Client: The target is a plasmid stabilization system protein from Gammaproteobacteria: MKNKPVRIQYTKTFENLLNDLINHLGKHSNEEQVILRLESFIERFESLVSFTPKAAPISPYLLELGVILFREFTADNFRLLYRIIEEKGSRMIIADVIISQKQDIPKVLINYCLLYK

The starting nanobody is: EVQLVESGGGLVQPGGSLRLSCAASGFKNFFGGMYWVRQAPGKGLEWVATINVGGSEIYYVDSVKGRFTISRDNAKKSLYLQMNSLRAEDTAVYYCARSLSFEPPADVSLEDFDYRGQGTLVTVSS

Predicted structure:
């Protein structure tokens, strides 16, 4: 757990996808409650990767496409894709994608991940 | 269209208190690591405090520990800095800033902010 500091970075794509999720889910419920739910999910992700960066499995979606770079954290019906960059004396966690586990997984998200393999 | 606007600065005597606010507009949500930085007259930017997305990780520069408290309200898209026991050396323009990178204090880079406000002046003078 404490041998290497962990730094966490979120991409602009992650922020855009987070905004899209809030807009989509906010149509069907209270937007403030959606934000609180997503904050809780993100805090769980940060806690997990700070203790055990590799605890989440390699993303099955991307593994089927031959991409092994991304791991997938799943909780509370959300899915977060991240990668680990090993540095001298530290680890950088880069969170690229957040989506719902519902049936409307956007093809654009898959294309984004393929563009950055 | 994205803006961060600071408020709450003013003139205060040593030992006094001020509460700074930062209101975000144009953001869909109030995401990212949030920072207070300051610039004293004739000096460069100095990092003061930082808070992660959920508010569970908070760091301060040593000179303000125990006197300043950073907080955020993501639903109101607001960042705050409660400043107590103010000293003359706290005189500066205070800026709020956002970064998608959240780093431990030893690794904080003042160049990593993608948004910074126009600032609010705090003057601590006897």
């Amino acid at each position: 757990m404490k041998n290497k500091p962990v730094r966490i970075q979120y991409t602009k794509t992650f922020e855009n996808l987070l905004n899209d999720l809030i807009n989509h889910l906010g149509k069907h419920s209270n937007e403030e409650q959606v934000i609180l739910r997503l904050e809780s999910f993100i805090e769980r992700f940060e806690s997990l990767v700070s203790f055990t960066p590799k605890a989440a499995p390699i993303s099955p979606y991307l593994l089927e496409l031959g991409v092994i770079l991304f791991r997938e954290f799943t909780a509370d019906n959300f899915r977060l894709l991240y990668r680990i960059i090993e540095e001298k004396g530290s680890r950088m966690i880069i969170a690229d994608v957040i989506i719902s586990q519902k049936q409307d997984i956007p093809k654009v998200l898959i294309n984004y991940c393929l563009l950055y393999k | 269209e994205v803006q961060l606007v600071e408020s709450g600065g003013g003139l205060v005597q040593p030992g006094g208190s001020l509460r700074l606010s930062c209101a975000a507009s144009g953001f869909k949500n109030f995401f990212g690591g949030m920072y207070w930085v300051r610039q004293a007259p004739g000096k460069g930017l100095e990092w003061v405090a930082t808070i992660n997305v959920g508010g569970s990780e908070i760091y301060y520069v040593d000179s303000v520990k125990g006197r300043f408290t950073i907080s955020r309200d993501n639903a109101k898209k607001s960042l705050y800095l409660q400043m107590n026991s103010l000293r003359a050396e706290d005189t500066a323009v205070y800026y709020c800033a956002r970064s998608l990178s959240f780093e431990p204090p030893a690794d904080v880079s003042l160049e990593d902010f993608d948004y910074r406000g126009q600032g609010t002046l705090v003057t601590v003078s006897s």

Consultant: All structures and binding outcomes here are predicted, not measured.

Client: Numbering sequentially, the first candidate has L to I at position 100 and F to Y at position 102, in CDR3. The old residues hydrogen-bond backbone to backbone with target Y10 and I8, respectively. Is it predicted to hold on as well as before?

Consultant: No, less well. The nanobody shifts and both backbone bonds disappear, which probably explains the decline. Either replacement could be responsible, and the starting sequence remains the working design.

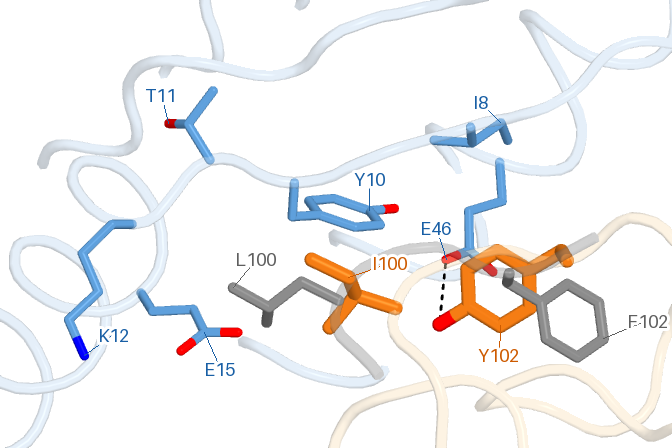
L to I at position 100 and F to Y at position 102, old side chains gray and new orange, with target I8, Y10 and E15 in blue. These views use one predicted model apiece and draw its polar contacts as dashes; the text counts only contacts that most of the models share.

Client: Next come N to L at position 29 in CDR1 and P to I at position 104 in CDR3. The asparagine touches target L18 and I22 and hydrogen-bonds to N19; the proline rests against target R7. Say whether these raise predicted binding.

Consultant: They do, greatly, and this becomes the working design. Binder L29 reaches across the target's helical residues L18, I22, I35, L38 and E39, while binder I104 has no stable partner. Leucine likely suits this mostly hydrophobic patch, though the two effects aren't separated.

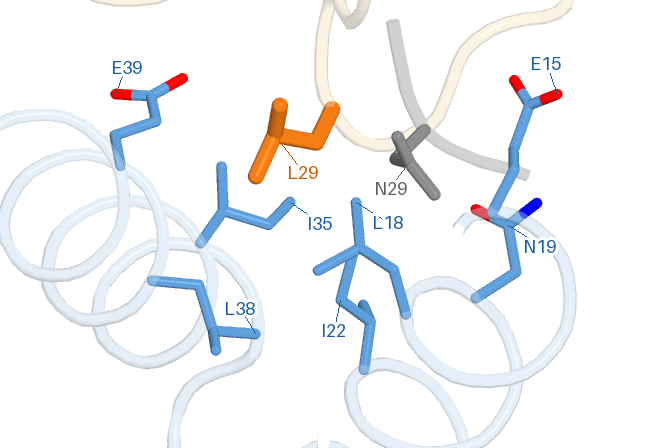
N to L at position 29, with target L18, I22, I35 and L38.

Client: Binder R98 in CDR3 forms a salt bridge with target E15. Claim: R to Y at position 98 makes a better predicted binder. Agree or disagree?

Consultant: Disagree; it is predicted to bind worse. Tyrosine makes no lasting contact, and the missing charge pair is the likely cost.

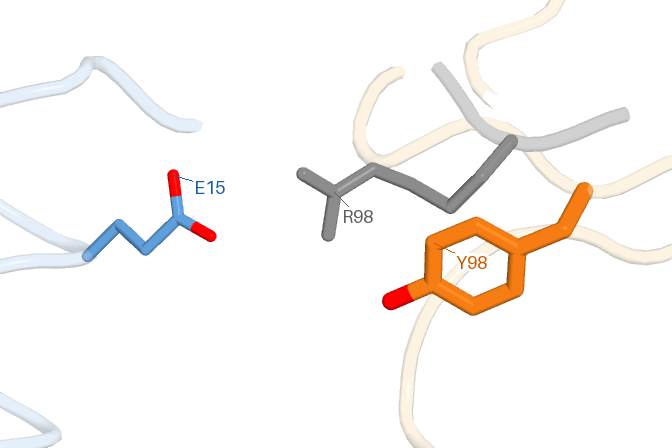
R to Y at position 98, with target E15.

Client: Consider L to K at position 29, N to R at position 52 and F to L at position 102. The old residues supply, respectively, the hydrophobic patch contacts, a CDR2 hydrogen bond to target E46 and the backbone bond to target I8. Does the modelled grip hold up?

Consultant: No, it is far weaker. No reliable bound arrangement emerges, so contacts can't explain why. A charge facing the hydrophobic patch is one plausible problem.

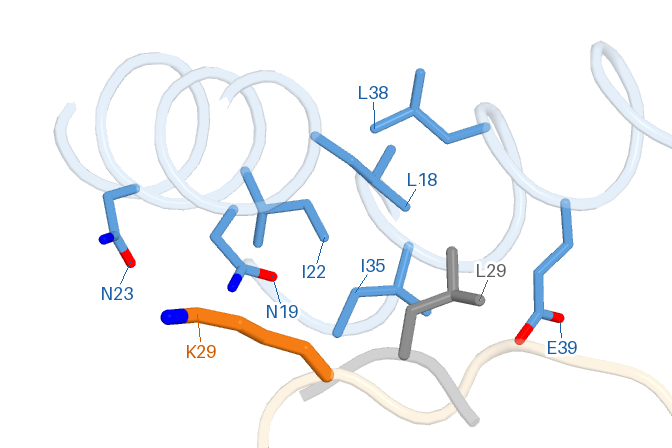
L to K at position 29, with target L18, I22 and I35.

Client: Binder V53 in CDR2 lies against target I42. Say whether V to G at position 53 raises predicted binding.

Consultant: It doesn't; it lowers it sharply. Glycine only grazes target E46, and binder N52 loses its hydrogen bond there. Valine probably both covers hydrophobic surface and steadies the loop.

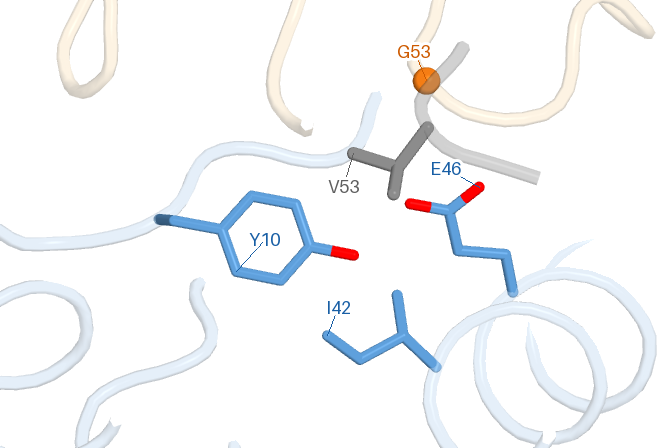
V to G at position 53, with target Y10, I42 and E46.

Client: Binder F31 in CDR1 nestles among target Y10, F14, E15, L18 and I42; binder S101 in CDR3 touches target Q9. I claim F to W at position 31 with S to R at position 101 beats the working design. Agree?

Consultant: Disagree; predicted binding is worse. Tryptophan misses target I42, arginine only brushes target I8 and Q9, and binder L29 loses target L18. The larger ring may fit poorly, but arginine could contribute too.

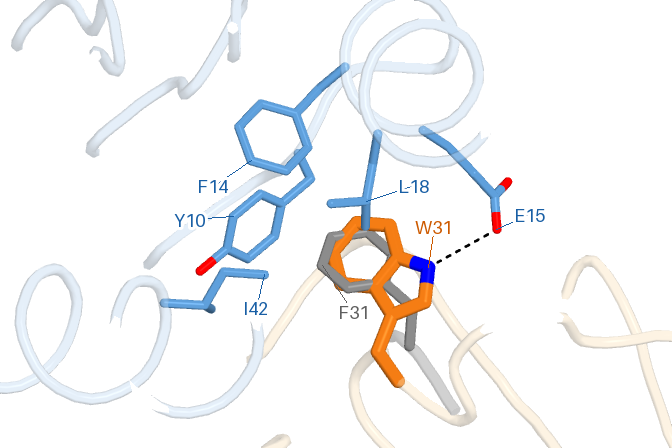
F to W at position 31, with target Y10, F14, L18 and I42.

Client: Binder Y59 in CDR2 has no consistent target contact. With Y to V at position 59, is the candidate expected to hold on as well?

Consultant: Yes, about as well. Valine finds no partner either, which probably explains the tie. The working design keeps tyrosine.

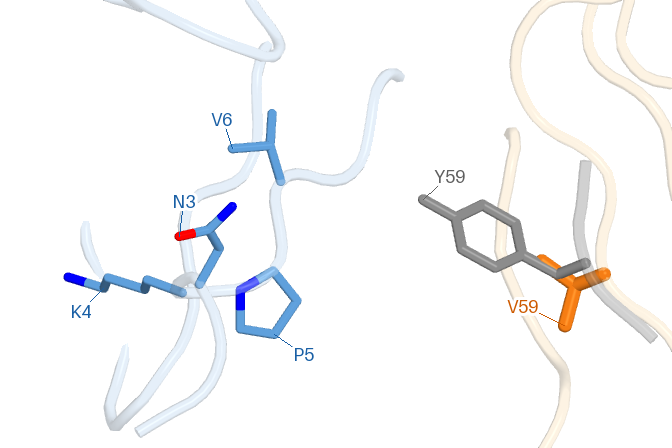
Y to V at position 59, with target P5 and V6.

Client: Binder N52 touches and hydrogen-bonds to target E46. Say whether N to H at position 52 raises computed binding.

Consultant: It doesn't; it lowers it. Histidine keeps a hydrogen bond, but binder V53 loses target I42 and binder G54 loses its backbone bond to target E46. The bulkier ring seems to displace its neighbours.

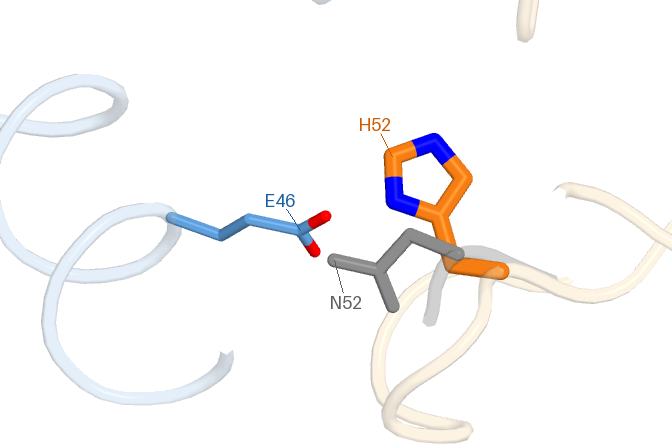
N to H at position 52, with target E46.

Client: Take R to K at position 98 and S to R at position 101, where the old residues meet target E15 and Q9, respectively. Claim: this candidate binds better. Agree or disagree?

Consultant: Disagree; it is predicted to bind far worse. The new arginine still touches target Q9, but lysine scarcely reaches target E15. Positive charge alone may not replace arginine's reach at position 98, although either replacement could matter.

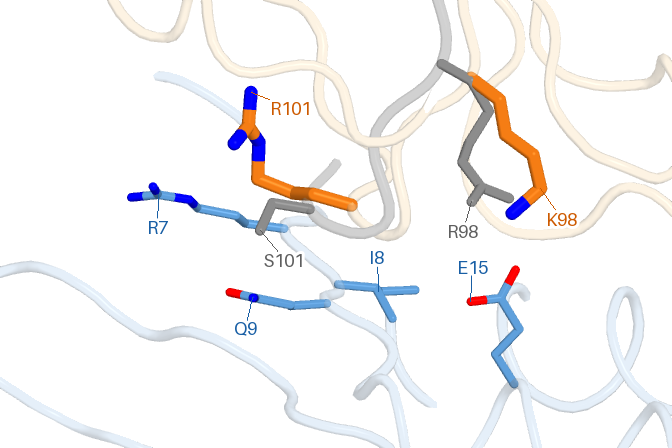
R to K at position 98 and S to R at position 101, with target Q9 and E15.

Client: Binder E103 in CDR3 just skims target R7 and M92. Does E to D at position 103 preserve the predicted hold?

Consultant: Yes, and improves it, so the working design takes it on. Aspartate settles against target R7 in a salt bridge, and binder V53 gains a backbone bond to target E46. The shorter side chain apparently places the same charge better.

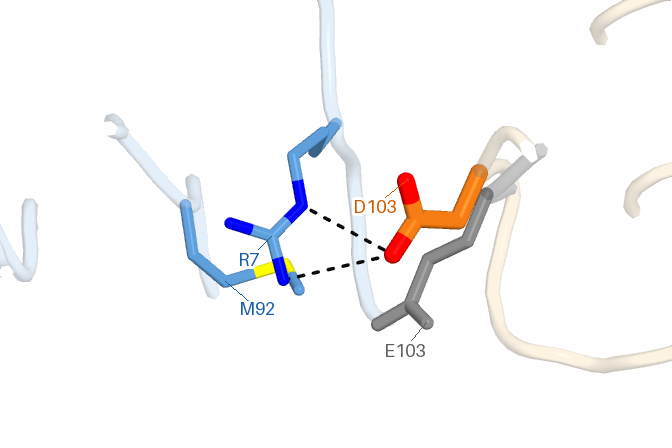
E to D at position 103, with target R7 and M92.

Client: Binder S101 now hydrogen-bonds to target Q9, while binder F102 touches target V6 and bonds to I8. Say whether S to E at position 101 with F to W at position 102 raises predicted binding.

Consultant: It doesn't; it lowers it greatly. Glutamate touches target Q9 without the hydrogen bond, and tryptophan keeps the backbone bond but loses target V6. CDR2 contacts with target P5 and V6 also go, suggesting the larger pair disturbs both loops.

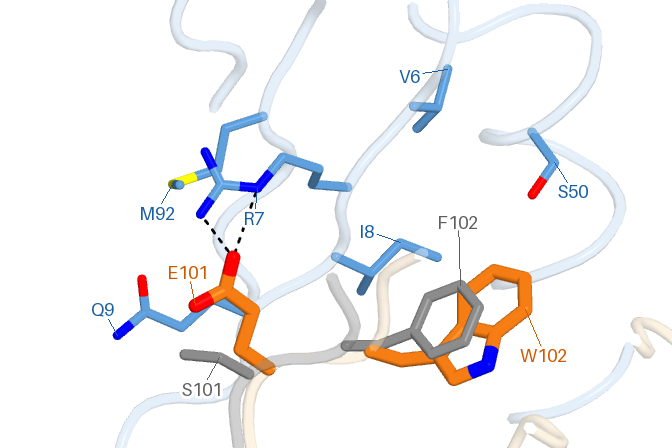
S to E at position 101 and F to W at position 102, with target V6, I8 and Q9.

Client: Binder Y59 now touches target P5 and bonds to V6's backbone; binder L100 lies against target Y10, K12 and E15. Claim: Y to L at position 59 with L to I at position 100 improves binding. Agree?

Consultant: Disagree; the prediction is far worse. Binder L59 makes neither contact. Binder I100 keeps the backbone bond but trades target K12 for T11. Losing tyrosine's ring and hydroxyl may matter now that they are engaged, as may isoleucine's branching near the backbone.

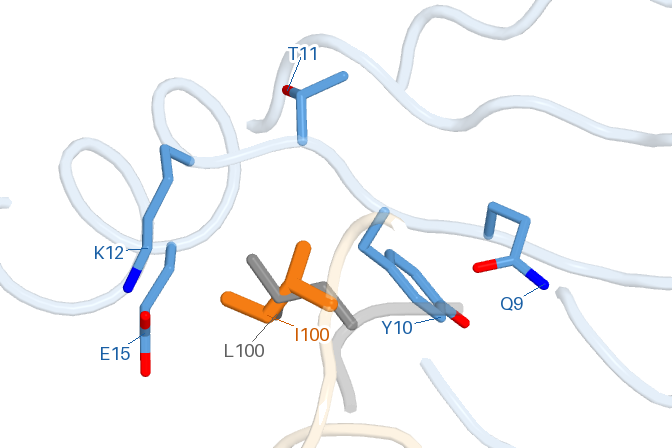
L to I at position 100, with target Y10, T11, K12 and E15.

Client: What about G to A at position 33, E to L at position 57 and S to I at position 101? The CDR1 glycine has no regular partner, the CDR2 glutamate touches target V6 and bonds to S50, and the serine bonds to target Q9. Is the predicted hold as good?

Consultant: Yes, better still, and all three enter the working design. Alanine stays unengaged, leucine rests on target S50 and isoleucine on Q9. Binder K28, V53 and F102 gain packing against target E31, Y10 and I8, respectively. Closer packing may outweigh the lost hydrogen bonds, but no single replacement can be credited.

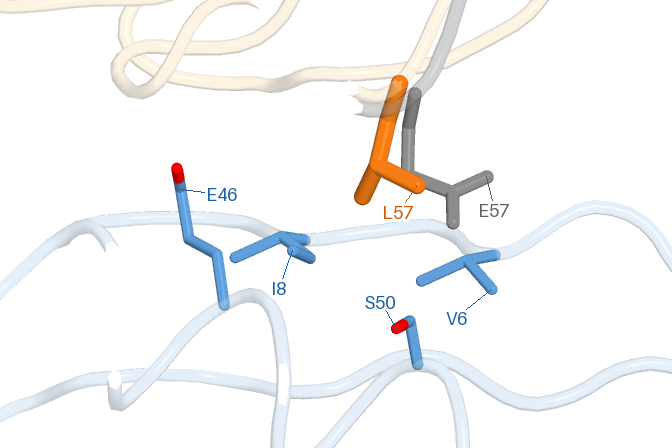
E to L at position 57, with target V6 and S50.

Client: Now take F to L at position 31, L to F at position 57 and L to F at position 100. The old residues' target partners include I42, S50 and K12, respectively. Say whether predicted binding rises.

Consultant: It doesn't; it falls steeply. Binder L31 loses target I42 and binder F100 loses target K12, although binder F57 adds target S47. Leucine may underfill the site at position 31, but the effects are entangled.

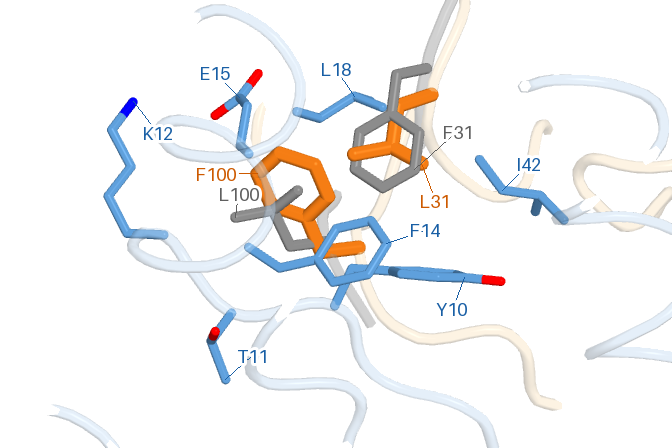
F to L at position 31 and L to F at position 100, with target Y10, K12 and I42.

Client: Binder L29 covers the hydrophobic patch, and binder D103 pairs with target R7. Claim: L to K at position 29 with D to I at position 103 beats the working design. Agree or disagree?

Consultant: Disagree; predicted binding is far worse. Lysine gains a salt bridge with target E15 but leaves I35, L38 and E39. Isoleucine touches target R7 without pairing charges, and binder K28 loses its salt bridge to target E31. Both replacements plausibly mismatch their surroundings.

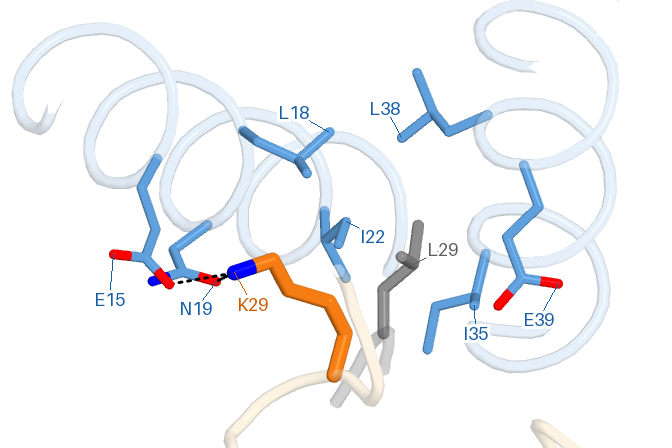
L to K at position 29, with target E15, L18, I22 and I35.

Client: Which design comes out best?

Consultant: The working design carrying L29, A33, L57, I101, D103 and I104. It has a confidently modelled interface and is predicted to bind far better than the start: EVQLVESGGGLVQPGGSLRLSCAASGFKLFFGAMYWVRQAPGKGLEWVATINVGGSLIYYVDSVKGRFTISRDNAKKSLYLQMNSLRAEDTAVYYCARSLIFDIPADVSLEDFDYRGQGTLVTVSS

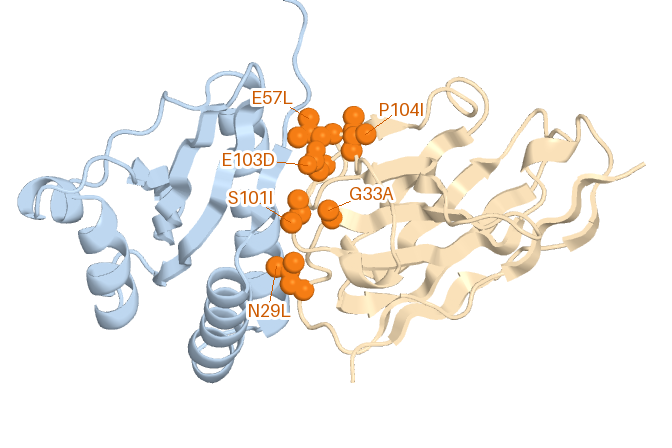
The final complex, target pale blue and binder pale orange, with side chains that differ from the start as orange spheres.

Client: What does this target want from a binder?

Consultant: Against its helices, the predictions favor well-fitted hydrophobic side chains: binder L29, F31 and V53, with compact N52 bonding to target E46. Along its strand, they favor binder L100 and F102 pairing backbones with target Y10 and I8, while binder Y59 engages the adjoining loop. They also favor well-placed charges: binder R98 at target E15, and binder D103 at target R7. Binder A33, L57, I101 and I104 have support only in combinations.

The predictions disfavor histidine at binder position 52, glycine at 53 and tyrosine at 98. Less certainly, since these come with other replacements, they argue against lysine at 29, resizing 31, replacing 100 or 102, charging 101 and removing the charge at 103.